# A nanobody against a bacterial helix-turn-helix protein

The surface this nanobody covers spans helices and loops of a bacterial DNA-binding protein with a helix-turn-helix (HTH) domain. It mixes exposed hydrophobic side chains with charged residues and accessible backbone.

Target sequence: MAEGTQITPEDLDLASPFEKYEGKGLREAREELERDLIQRAISRSRGNISKAAEELGISRPTLYEMMERLKIIKKEV

Starting nanobody: QVQLQESGGGLVQAGGSLRLSCAASGSISITIFTGWYRQAPGKQRELLASIDIFDVLDYADSVKDRFTISRDNAKNTVYLQINSLKPEDTAVYYCNSLDILNDYEQEEYWGQGTQVTVSS

A model of the two together, with the target as the first chain:
């Protein structure tokens, strides 16, 4: 715990970068990381998926496919 | 034809509150990103608050202590609670949504706006 702080609910990043993956298999840990990165990119891009893909260094179709696989969006019929 | 419809505006005395609604119809989804904007006469349209698919909220500094955005996915509706209103909040309030169209494209939708007038 950070010394001498009564910090906000946002203090969740004080843990080791690998702590959130403890006890997970490789697939589960990879998916959690992918979701975290996508969330940050989408939020910074104000929902613009093309800008988010550019920030992540992947193609727009790849980002959409990842979001579908991770159940962030539903596949269109 | 209007695919986003704002409502809840009106005339209110300073210090009052209003709850604005942005309802999407048809196949439009408000889940990817929806923002509330306003535009006063002679001024540029400004983003006030937004909510994205991860429920991450963002507010302009000028309103973050007085305005609250929320979403009801079942009703395909985004709300803006606007409290402690001041005459300088007088503007047309618009909602805007980015939705996924086809072939990995997005489309931006705007409502026609709802007038908020704050009397002193």
């Amino acid at each position: 715990m950070a010394e001498g702080t009564q910090i906000t609910p946002e203090d969740l990043d004080l843990a080791s970068p690998f702590e959130k993956y403890e006890g997970k298999g490789l697939r589960e840990a990879r998916e959690e990381l992918e979701r975290d990165l996508i969330q940050r990119a989408i939020s910074r891009s104000r929902g613009n998926i093309s800008k988010a893909a550019e920030e992540l260094g992947i193609s727009r179709p790849t980002l959409y496919e990842m979001m579908e696989r991770l159940k962030i969006i539903k596949k269109e019929v | 034809q209007v695919q986003l419809q704002e409502s809840g505006g009106g005339l209110v005395q300073a210090g009052g509150s209003l709850r604005l609604s942005c309802a999407a119809s048809g196949s439009i989804s408000i889940t990817i990103f929806t923002g509330w904007y306003r535009q006063a006469p002679g001024k540029q349209r400004e983003l006030l608050a937004s909510i994205d698919i991860f429920d991450v909220l963002d507010y302009a500094d000028s309103v973050k202590d007085r305005f609250t955005i929320s979403r009801d996915n079942a009703k395909n509706t985004v709300y803006l609670q606007i409290n402690s209103l001041k005459p300088e909040d007088t503007a047309v309030y618009y909602c805007n949504s980015l939705d996924i169209l086809n072939d990995y494209e997005q489309e931006e939708y705007w409502g026609q706006g709802t007038q908020v007038t704050v009397s002193s």

Residues are numbered sequentially along each chain, not by an antibody scheme. The nanobody's CDR2 loop lies against the target helix carrying Ile38, Gln39, Ile42 and Ser43. CDR1 meets the target's Arg46 and Gly47, while CDR3 reaches its Ile49, Arg60, Tyr64 and Ile73.

Every structure here is computed, and every outcome is inferred from those structures rather than measured. Each step makes substitutions in the incumbent, the best nanobody so far, and is compared with it.

## Step 1: Val56→Thr/Ile100→Leu

Val56 in CDR2 rests against the target's Ser43, and Ile100 in CDR3 against its Ile49, Tyr64 and Ile73. The variant ranks higher and becomes the incumbent.

Thr56 only grazes target Gln39 and Ser43, while Leu100 keeps Tyr64 and Ile73. Binder Leu98 and Asp103 gain contacts with target Asn48 and Lys75, respectively, and binder Asp52 loses its hydrogen bond to Ser43. Threonine may suit the polar surroundings, but the contacts do not clearly explain the gain.

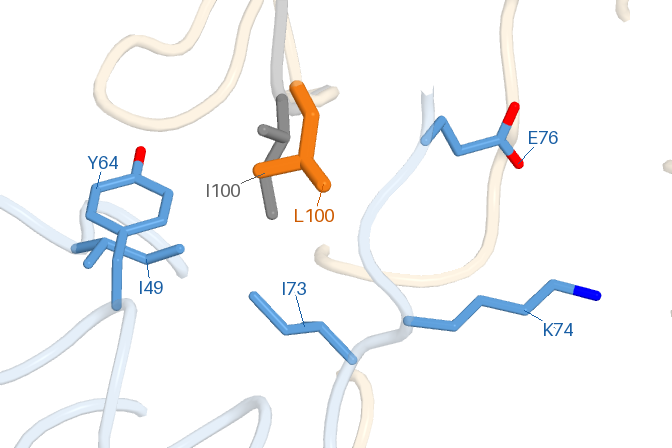
Ile100→Leu beside target Ile49, Tyr64 and Ile73, with the old side chain gray, the new one orange and target residues blue. The close-ups each come from a single predicted structure, whose polar contacts are dashed; the text follows the consensus of the predictions, so the two can differ.

## Step 2: Phe54→Glu/Gln106→Phe

Phe54 in CDR2 nestles among the target's Ile38, Gln39, Ile42 and Ile72. Gln106 in CDR3 hydrogen-bonds to the backbone of target Gly47 and Ile49. Predicted binding is far weaker, and the pair is dropped.

The nanobody can no longer be placed reliably. Glutamate brings charge to a hydrophobic patch, and phenylalanine cannot replace the amide's hydrogen bonds, so either could be responsible.

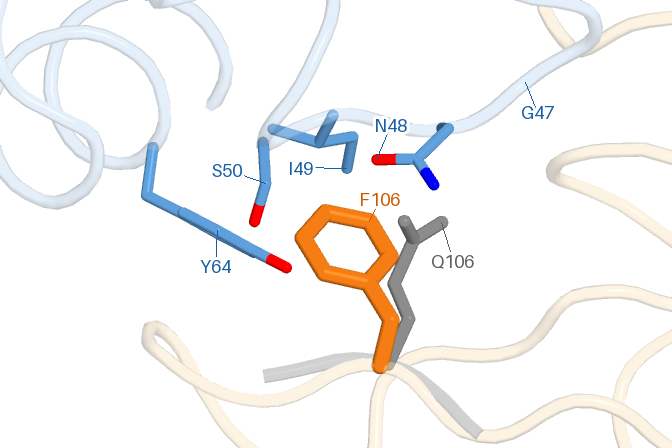
Gln106→Phe near target Gly47, Asn48 and Ile49, with the variant overlaid on the earlier pose.

## Step 3: Leu100→Arg/Tyr104→Arg

Leu100 contacts the target's Tyr64 and Ile73. Tyr104, also in CDR3, lies against target Tyr64 and makes a backbone hydrogen bond with Arg60. This variant ranks far lower and is discarded.

No dependable complex emerges. A charge at position 100 plausibly fits its hydrophobic neighbors poorly, though this step cannot separate the two arginines.

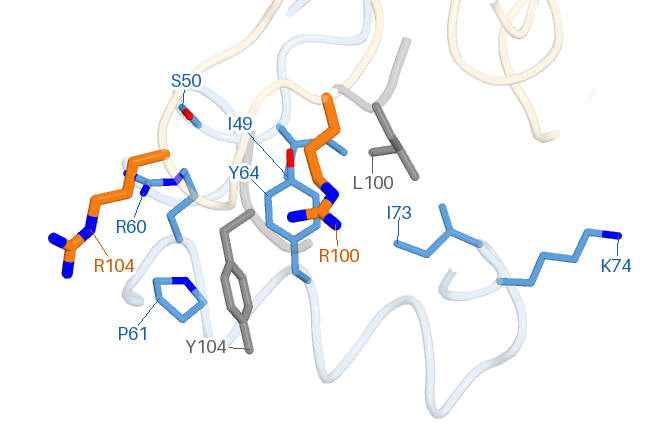
Leu100→Arg/Tyr104→Arg near target Arg60, Tyr64 and Ile73, with the variant overlaid on the earlier pose.

## Step 4: Ile30→Thr/Phe33→Trp

In CDR1, Ile30 has no consistent partner, while Phe33 covers the target's Arg46 and Gly47. The substitutions are predicted to stabilize the complex, and both are carried forward.

Trp33 covers the same residues, and Thr30 brushes target Ile73. Binder Ile32 now meets Gly47 and binder Thr56 hydrogen-bonds to Gln39, although Asp103 loses its target contact. Glycine leaves backbone exposed for a flat ring to lie on, but the gain could also come from neighboring residues settling.

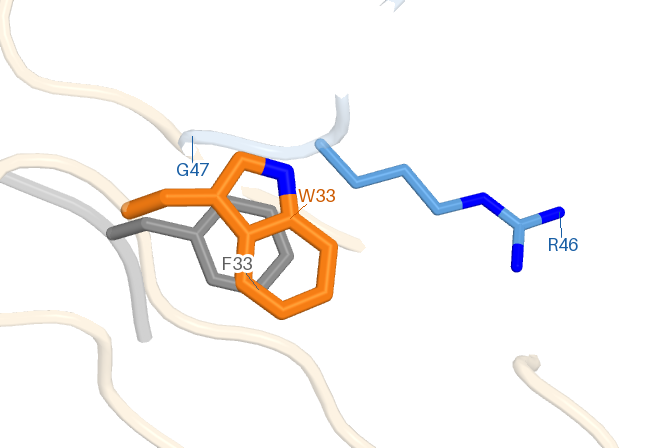
Phe33→Trp beside target Arg46 and Gly47.

## Step 5: Ile32→Leu/Glu105→Lys

Ile32 in CDR1 touches the target's Gly47, and Glu105 in CDR3 forms a salt bridge with its Arg60. Predicted binding is essentially unchanged, so the incumbent stays.

Leu32 skims target Ile42, Gly47, Ile49 and Ile73, and Lys105 hardly reaches Arg60. Binder Thr30 and Leu100 gain contacts with Ile73 and Ile49, respectively. Either the salt bridge contributes little, as exposed ones often do, or the added packing offsets its loss.

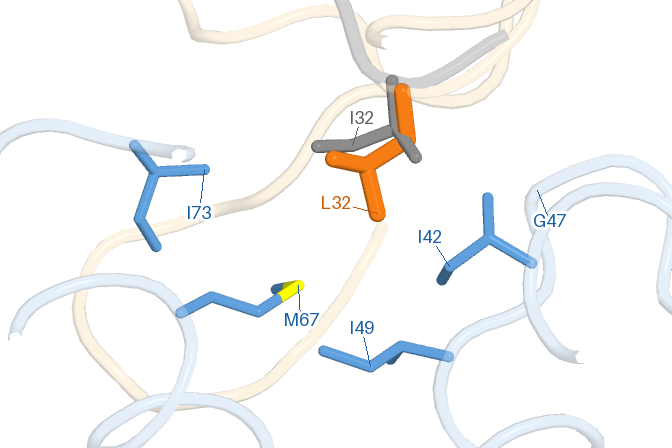
Ile32→Leu among target Ile42, Gly47, Ile49 and Ile73.

## Step 6: Trp33→Phe/Leu100→Ile

Trp33 lies over the target's Arg46 and Gly47, and Leu100 against its Tyr64 and Ile73. Restoring both starting residues gives a variant that ranks about level, and it is not adopted.

Phe33 and Ile100 keep the same partners, and binder Thr30 moves against target Ile73. Both sites seem to accept these close relatives, a caution against crediting tryptophan or leucine alone for the earlier gains.

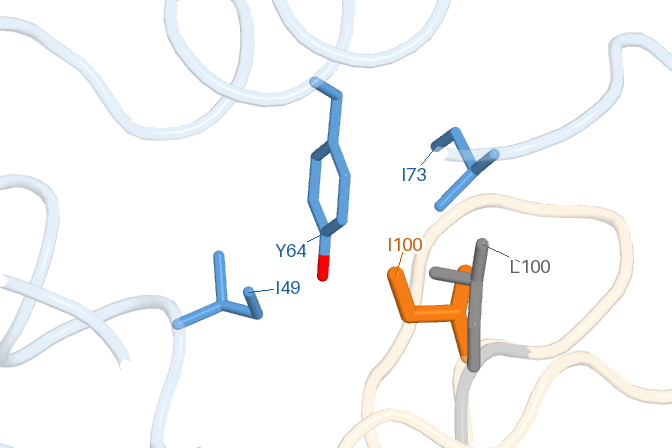
Leu100→Ile beside target Ile49, Tyr64 and Ile73.

## Step 7: Ile53→Leu/Leu100→Pro

Ile53 in CDR2 leans on the target's Ile72, while Leu100 meets its Tyr64 and Ile73. The pair is predicted to destabilize the complex severely and is rejected.

The binding position becomes uncertain. Proline restricts the backbone and removes its amide hydrogen, so it may distort CDR3, although a cost from Leu53 cannot be excluded.

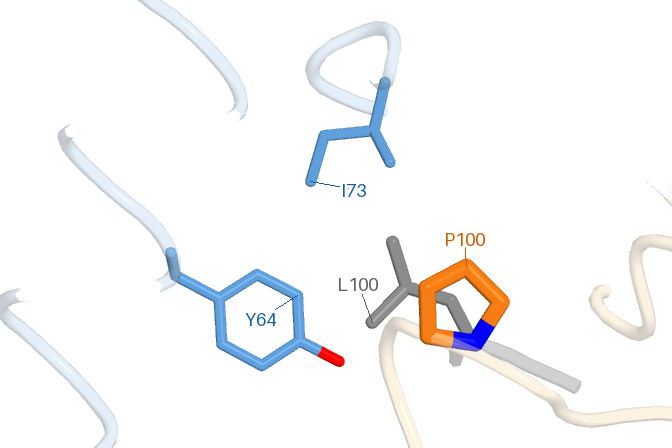
Leu100→Pro beside target Tyr64 and Ile73.

## Step 8: Leu98→Asp/Leu100→Ile

Leu98 in CDR3 sits against the target's Gly47, and Leu100 against its Tyr64 and Ile73. The result ranks far lower, leaving the incumbent in place.

Asp98 makes only glancing contact with target Arg46, and Ile100 retains just Tyr64. Since Ile100 is tolerated in step 6, aspartate is the likelier cause: it replaces a nonpolar contact with a charge that is costly to shield from water.

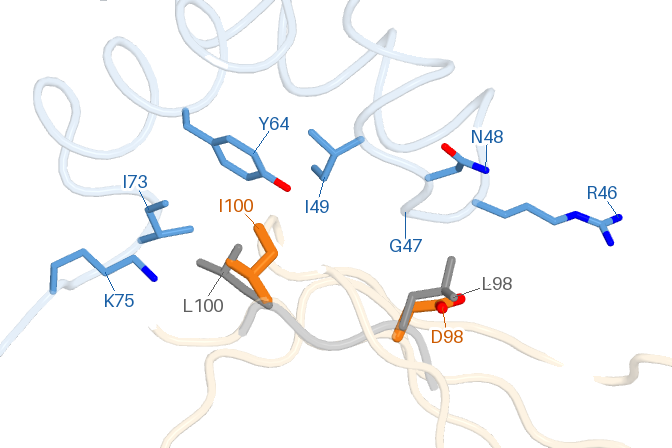
Leu98→Asp/Leu100→Ile near target Arg46, Gly47, Tyr64 and Ile73.

## Step 9: Phe54→Ala/Thr56→Ala

Phe54 fills the patch around the target's Ile38, Ile42 and Ile72, and Thr56 hydrogen-bonds to its Gln39. With both trimmed, predicted binding is much weaker, and neither alanine is kept.

No trustworthy placement remains. Removing a ring and a hydroxyl together probably leaves CDR2 with little hold on the helix.

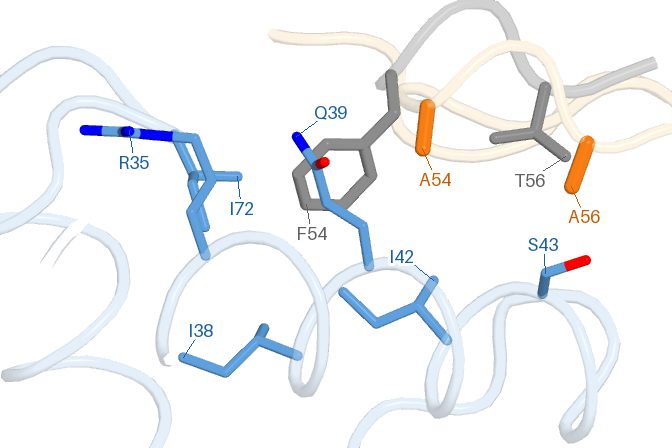
Phe54→Ala/Thr56→Ala facing target Ile38, Gln39, Ile42 and Ile72.

## Step 10: Leu100→Met/Gln106→Lys

Leu100 adjoins the target's Tyr64 and Ile73, while Gln106 bonds to the backbone of its Gly47 and Ile49. The variant ranks far below the incumbent and is set aside.

Its pose is unresolved. Methionine is a fairly conservative replacement, so suspicion falls on lysine, which donates hydrogen bonds but cannot accept them as glutamine does. Neither is tested alone.

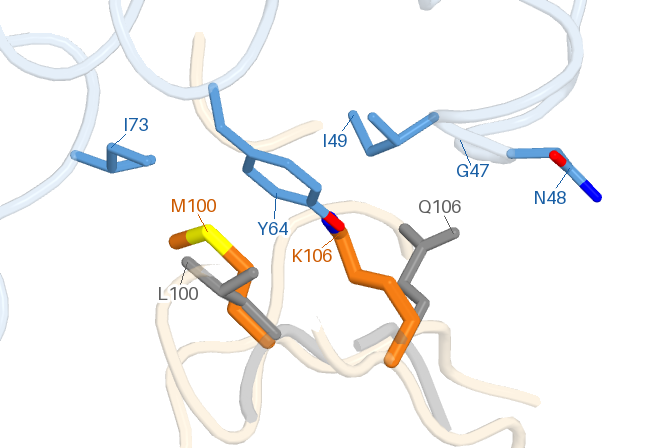
Leu100→Met/Gln106→Lys near target Gly47, Ile49 and Tyr64, with the variant overlaid on the earlier pose.

## Step 11: Phe54→Ile/Tyr104→Arg

Phe54 contacts the target's Ile38, Gln39, Ile42 and Ile72. In this incumbent, Tyr104 lies against target Tyr64 and Glu68, hydrogen-bonds to Glu68, and makes backbone hydrogen bonds with Arg60 and Tyr64. A large destabilization of the complex is predicted, and the incumbent stands.

The nanobody finds no convincing position. Isoleucine is hydrophobic but may lack the ring's reach and flat face; arginine's effect cannot be read separately here.

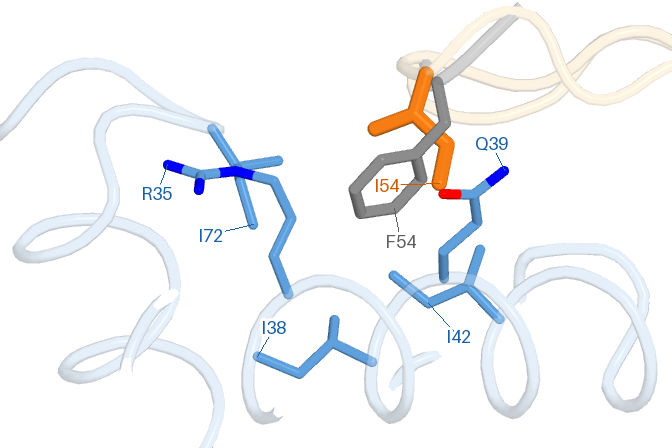
Phe54→Ile near target Ile38, Ile42 and Ile72, with the variant overlaid on the earlier pose.

## Step 12: Phe54→Tyr/Tyr104→Pro

Phe54 sits by the target's Ile38, Ile42 and Ile72, and Tyr104 engages its Arg60, Tyr64 and Glu68. Predicted binding is far weaker, so both substitutions are abandoned.

The modelled arrangement is unreliable. Proline could disrupt the backbone hydrogen bonds at 104, while tyrosine could bury an unpaired hydroxyl at 54.

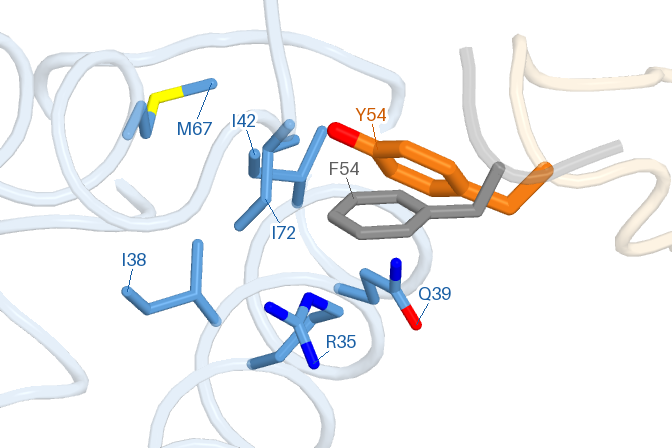
Phe54→Tyr among target Ile38, Gln39, Ile42 and Ile72.

## Step 13: Ile32→Phe/Thr56→Gln

Ile32 touches the target's Gly47, and Thr56 hydrogen-bonds to its Gln39. This design ranks lower and is not kept.

Phe32 reaches target Gly47, Ile49, Met67 and Ile73. Gln56 gives up the hydrogen bond and rests against target Ser43, to which binder Asp52 bonds again. Meanwhile, binder Ile53, Phe54 and Leu100 lose their respective contacts with Ile72, Ile38 and Ile73. The bulkier side chains may prop the interface apart, gaining local contacts at their neighbors' expense.

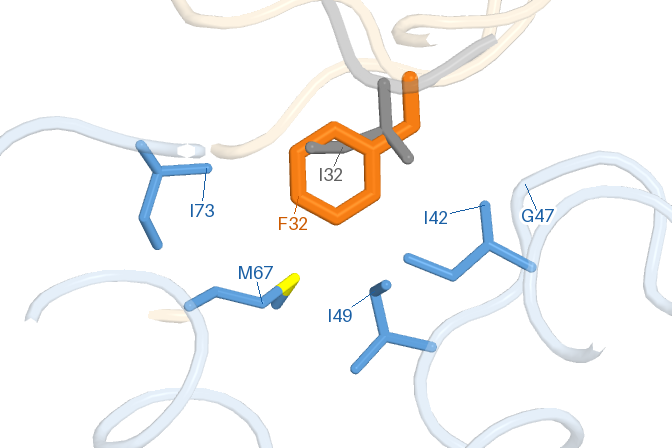
Ile32→Phe among target Gly47, Ile49, Met67 and Ile73.

## Step 14: Tyr104→Ala/Glu105→Val

Tyr104 engages the target's Arg60, Tyr64 and Glu68, and Glu105 pairs with Arg60. The complex is predicted to be greatly destabilized, and the variant is dropped.

The nanobody shifts, and neither new residue keeps a lasting contact. Binder Gln106 loses target Gly47 and Ile49, although binder Ile32 gains Ile49 and Leu100 makes a backbone hydrogen bond with Arg60. Because step 5 tolerates losing the salt bridge, shortening position 104 is the more probable cause.

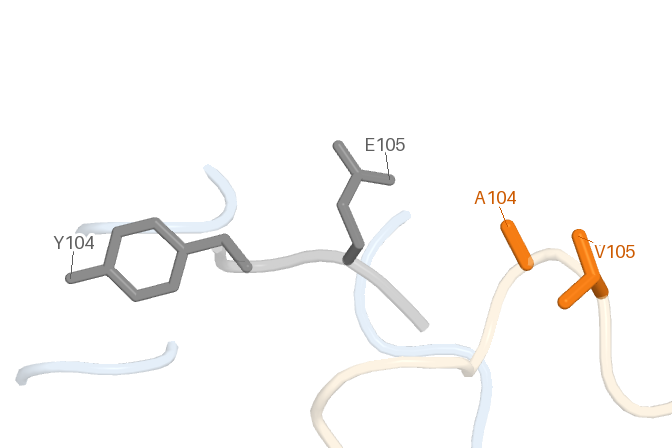
Tyr104→Ala/Glu105→Val, with the old binder overlaid on the new pose and no target residue near enough to draw.

## Step 15: Asp52→Asn/Asn102→Glu

Asp52 in CDR2 lightly touches the target's Ile42 and Ser43, and Asn102 in CDR3 just reaches its Glu76. The variant ranks about the same, and the incumbent is retained.

Asn52 hydrogen-bonds to Ser43, while Glu102 places a negative charge near Glu76. The bond and the repulsion may cancel, or both may matter little.

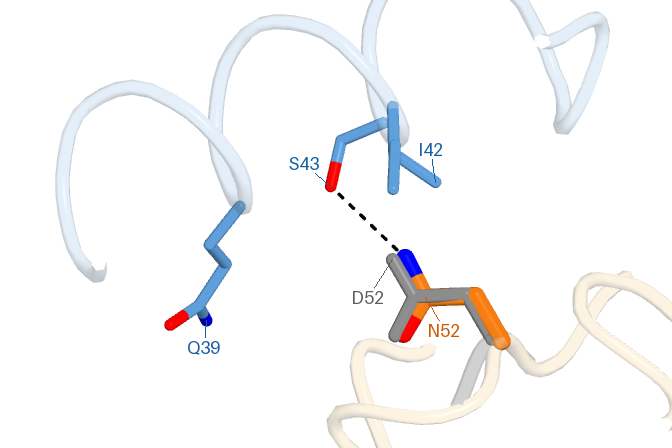
Asp52→Asn near target Gln39, Ile42 and Ser43.

## Step 16: Leu100→Val/Tyr104→Arg

Leu100 contacts the target's Tyr64 and Ile73, while Tyr104 lies along its Tyr64 and hydrogen-bonds to its Glu68. Predicted binding is stronger, and this variant becomes the incumbent.

Val100 keeps only Tyr64. Arg104 preserves the Tyr64 contact and the backbone hydrogen bonds with Arg60 and Tyr64, and forms a salt bridge with Glu68. That pairing plausibly helps, though valine may contribute too. It also suggests that the losses in steps 3 and 11 stem from Arg100 and Ile54.

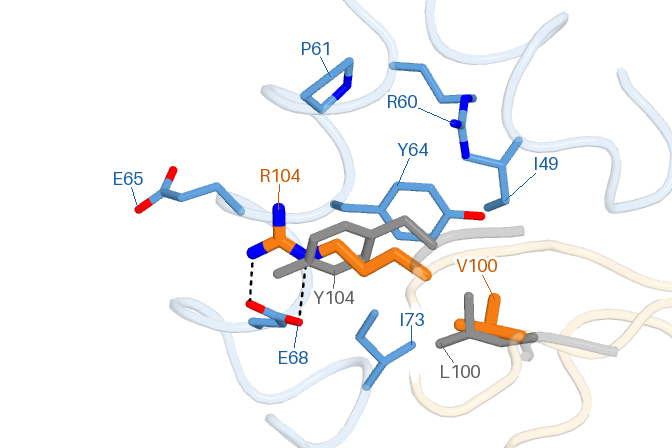
Leu100→Val/Tyr104→Arg near target Arg60, Tyr64, Glu68 and Ile73.

## Step 17: Phe54→Leu/Arg104→Val

Phe54 occupies the target's Ile38, Ile42 and Ile72 patch, and Arg104 reaches past its Tyr64 to Glu68. The pair ranks far lower and is rejected.

No well-defined complex is obtained. Valine is too short and nonpolar to pair with Glu68, and leucine lacks a ring, so both contact regions may suffer.

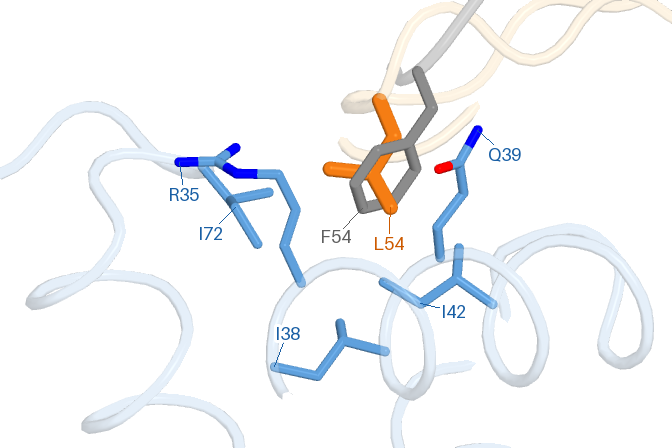
Phe54→Leu facing target Ile38, Gln39, Ile42 and Ile72.

## Step 18: Thr30→Ile/Phe54→Leu

Thr30 grazes the target's Ile73 and Lys74, while Phe54 contacts its Ile38, Gln39, Ile42 and Ile72. Predicted binding is much weaker, and the incumbent is unchanged.

The pose slips: Ile30 has no regular partner, and Leu54 moves to target Gln39, Arg40 and Ser43. Binder Ile53 trades Ile72 for Gln39, and the binder's Ile32 and Leu47 lose their contacts with Ile42 and Arg46. Since the starting design carries Ile30 without this shift, leucine probably fails to hold CDR2 in the hydrophobic patch.

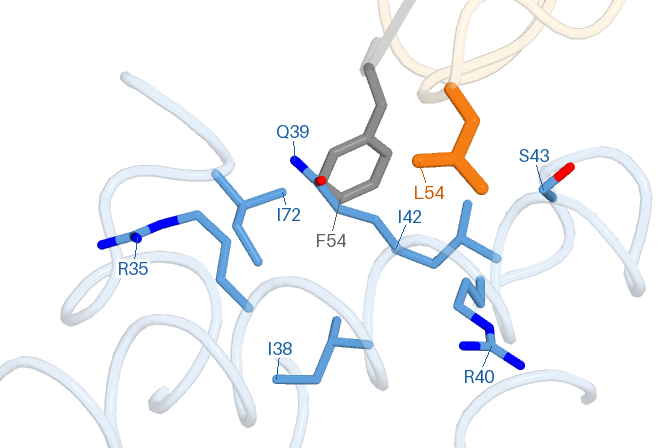
Phe54→Leu near target Gln39, Arg40, Ile42 and Ser43.

## Step 19: Thr30→Tyr/Trp33→Glu

Thr30 brushes the target's Ile73 and Lys74, and Trp33 covers its Arg46 and Gly47. The substitutions are predicted to destabilize the complex greatly and are discarded.

The nanobody adopts a different pose, with Tyr30 against target Gln39, Ile42 and Ser43, and Glu33 scarcely reaching Lys74. Glutamate does not pair with Arg46, which suggests that this site favors a ring over a countercharge, though Tyr30 may also drive the move.

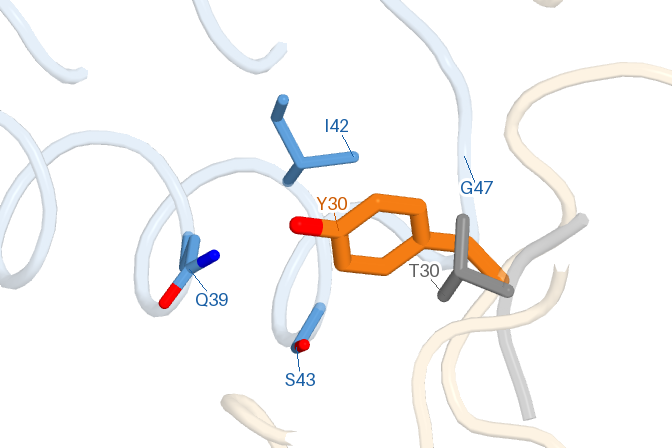
Thr30→Tyr near target Gln39, Ile42 and Ser43, with the old binder overlaid on the new pose.

## The best design and what the target favors

The best design comes from step 16 and differs from the start by Ile30→Thr/Phe33→Trp/Val56→Thr/Ile100→Val/Tyr104→Arg. It ranks far higher than the starting nanobody, and its interface is predicted with confidence.

Final nanobody: QVQLQESGGGLVQAGGSLRLSCAASGSISTTIWTGWYRQAPGKQRELLASIDIFDTLDYADSVKDRFTISRDNAKNTVYLQINSLKPEDTAVYYCNSLDVLNDREQEEYWGQGTQVTVSS

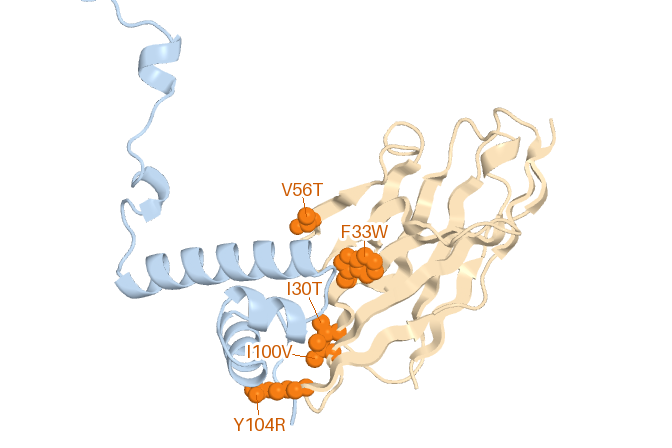
The final complex, with the target pale blue, the binder pale orange and side chains that differ from the start as orange spheres.

Because substitutions come in pairs, preferences at single positions remain inferences. On the target's Ile38, Ile42 and Ile72 patch, the predictions favor Phe54 supported by Ile53; every variant replacing that phenylalanine ranks far lower. Nearby, the compact Thr56 can hydrogen-bond to target Gln39.

Around the target's Arg46, Gly47 and Ile49, the predictions favor an aromatic ring at binder position 33, aliphatic side chains at 32 and 98, and Gln106 to bond with exposed backbone. Against target Tyr64, they favor valine, leucine or isoleucine at 100 and a long side chain at 104 that also reaches Glu68, with arginine in the best design. Positions 52, 102 and 105 appear more forgiving.

The predictions argue against charge at 33, 54, 98 or 100, proline at 100 or 104, a short side chain at 104, replacing Gln106, and enlarging 32 and 56 together.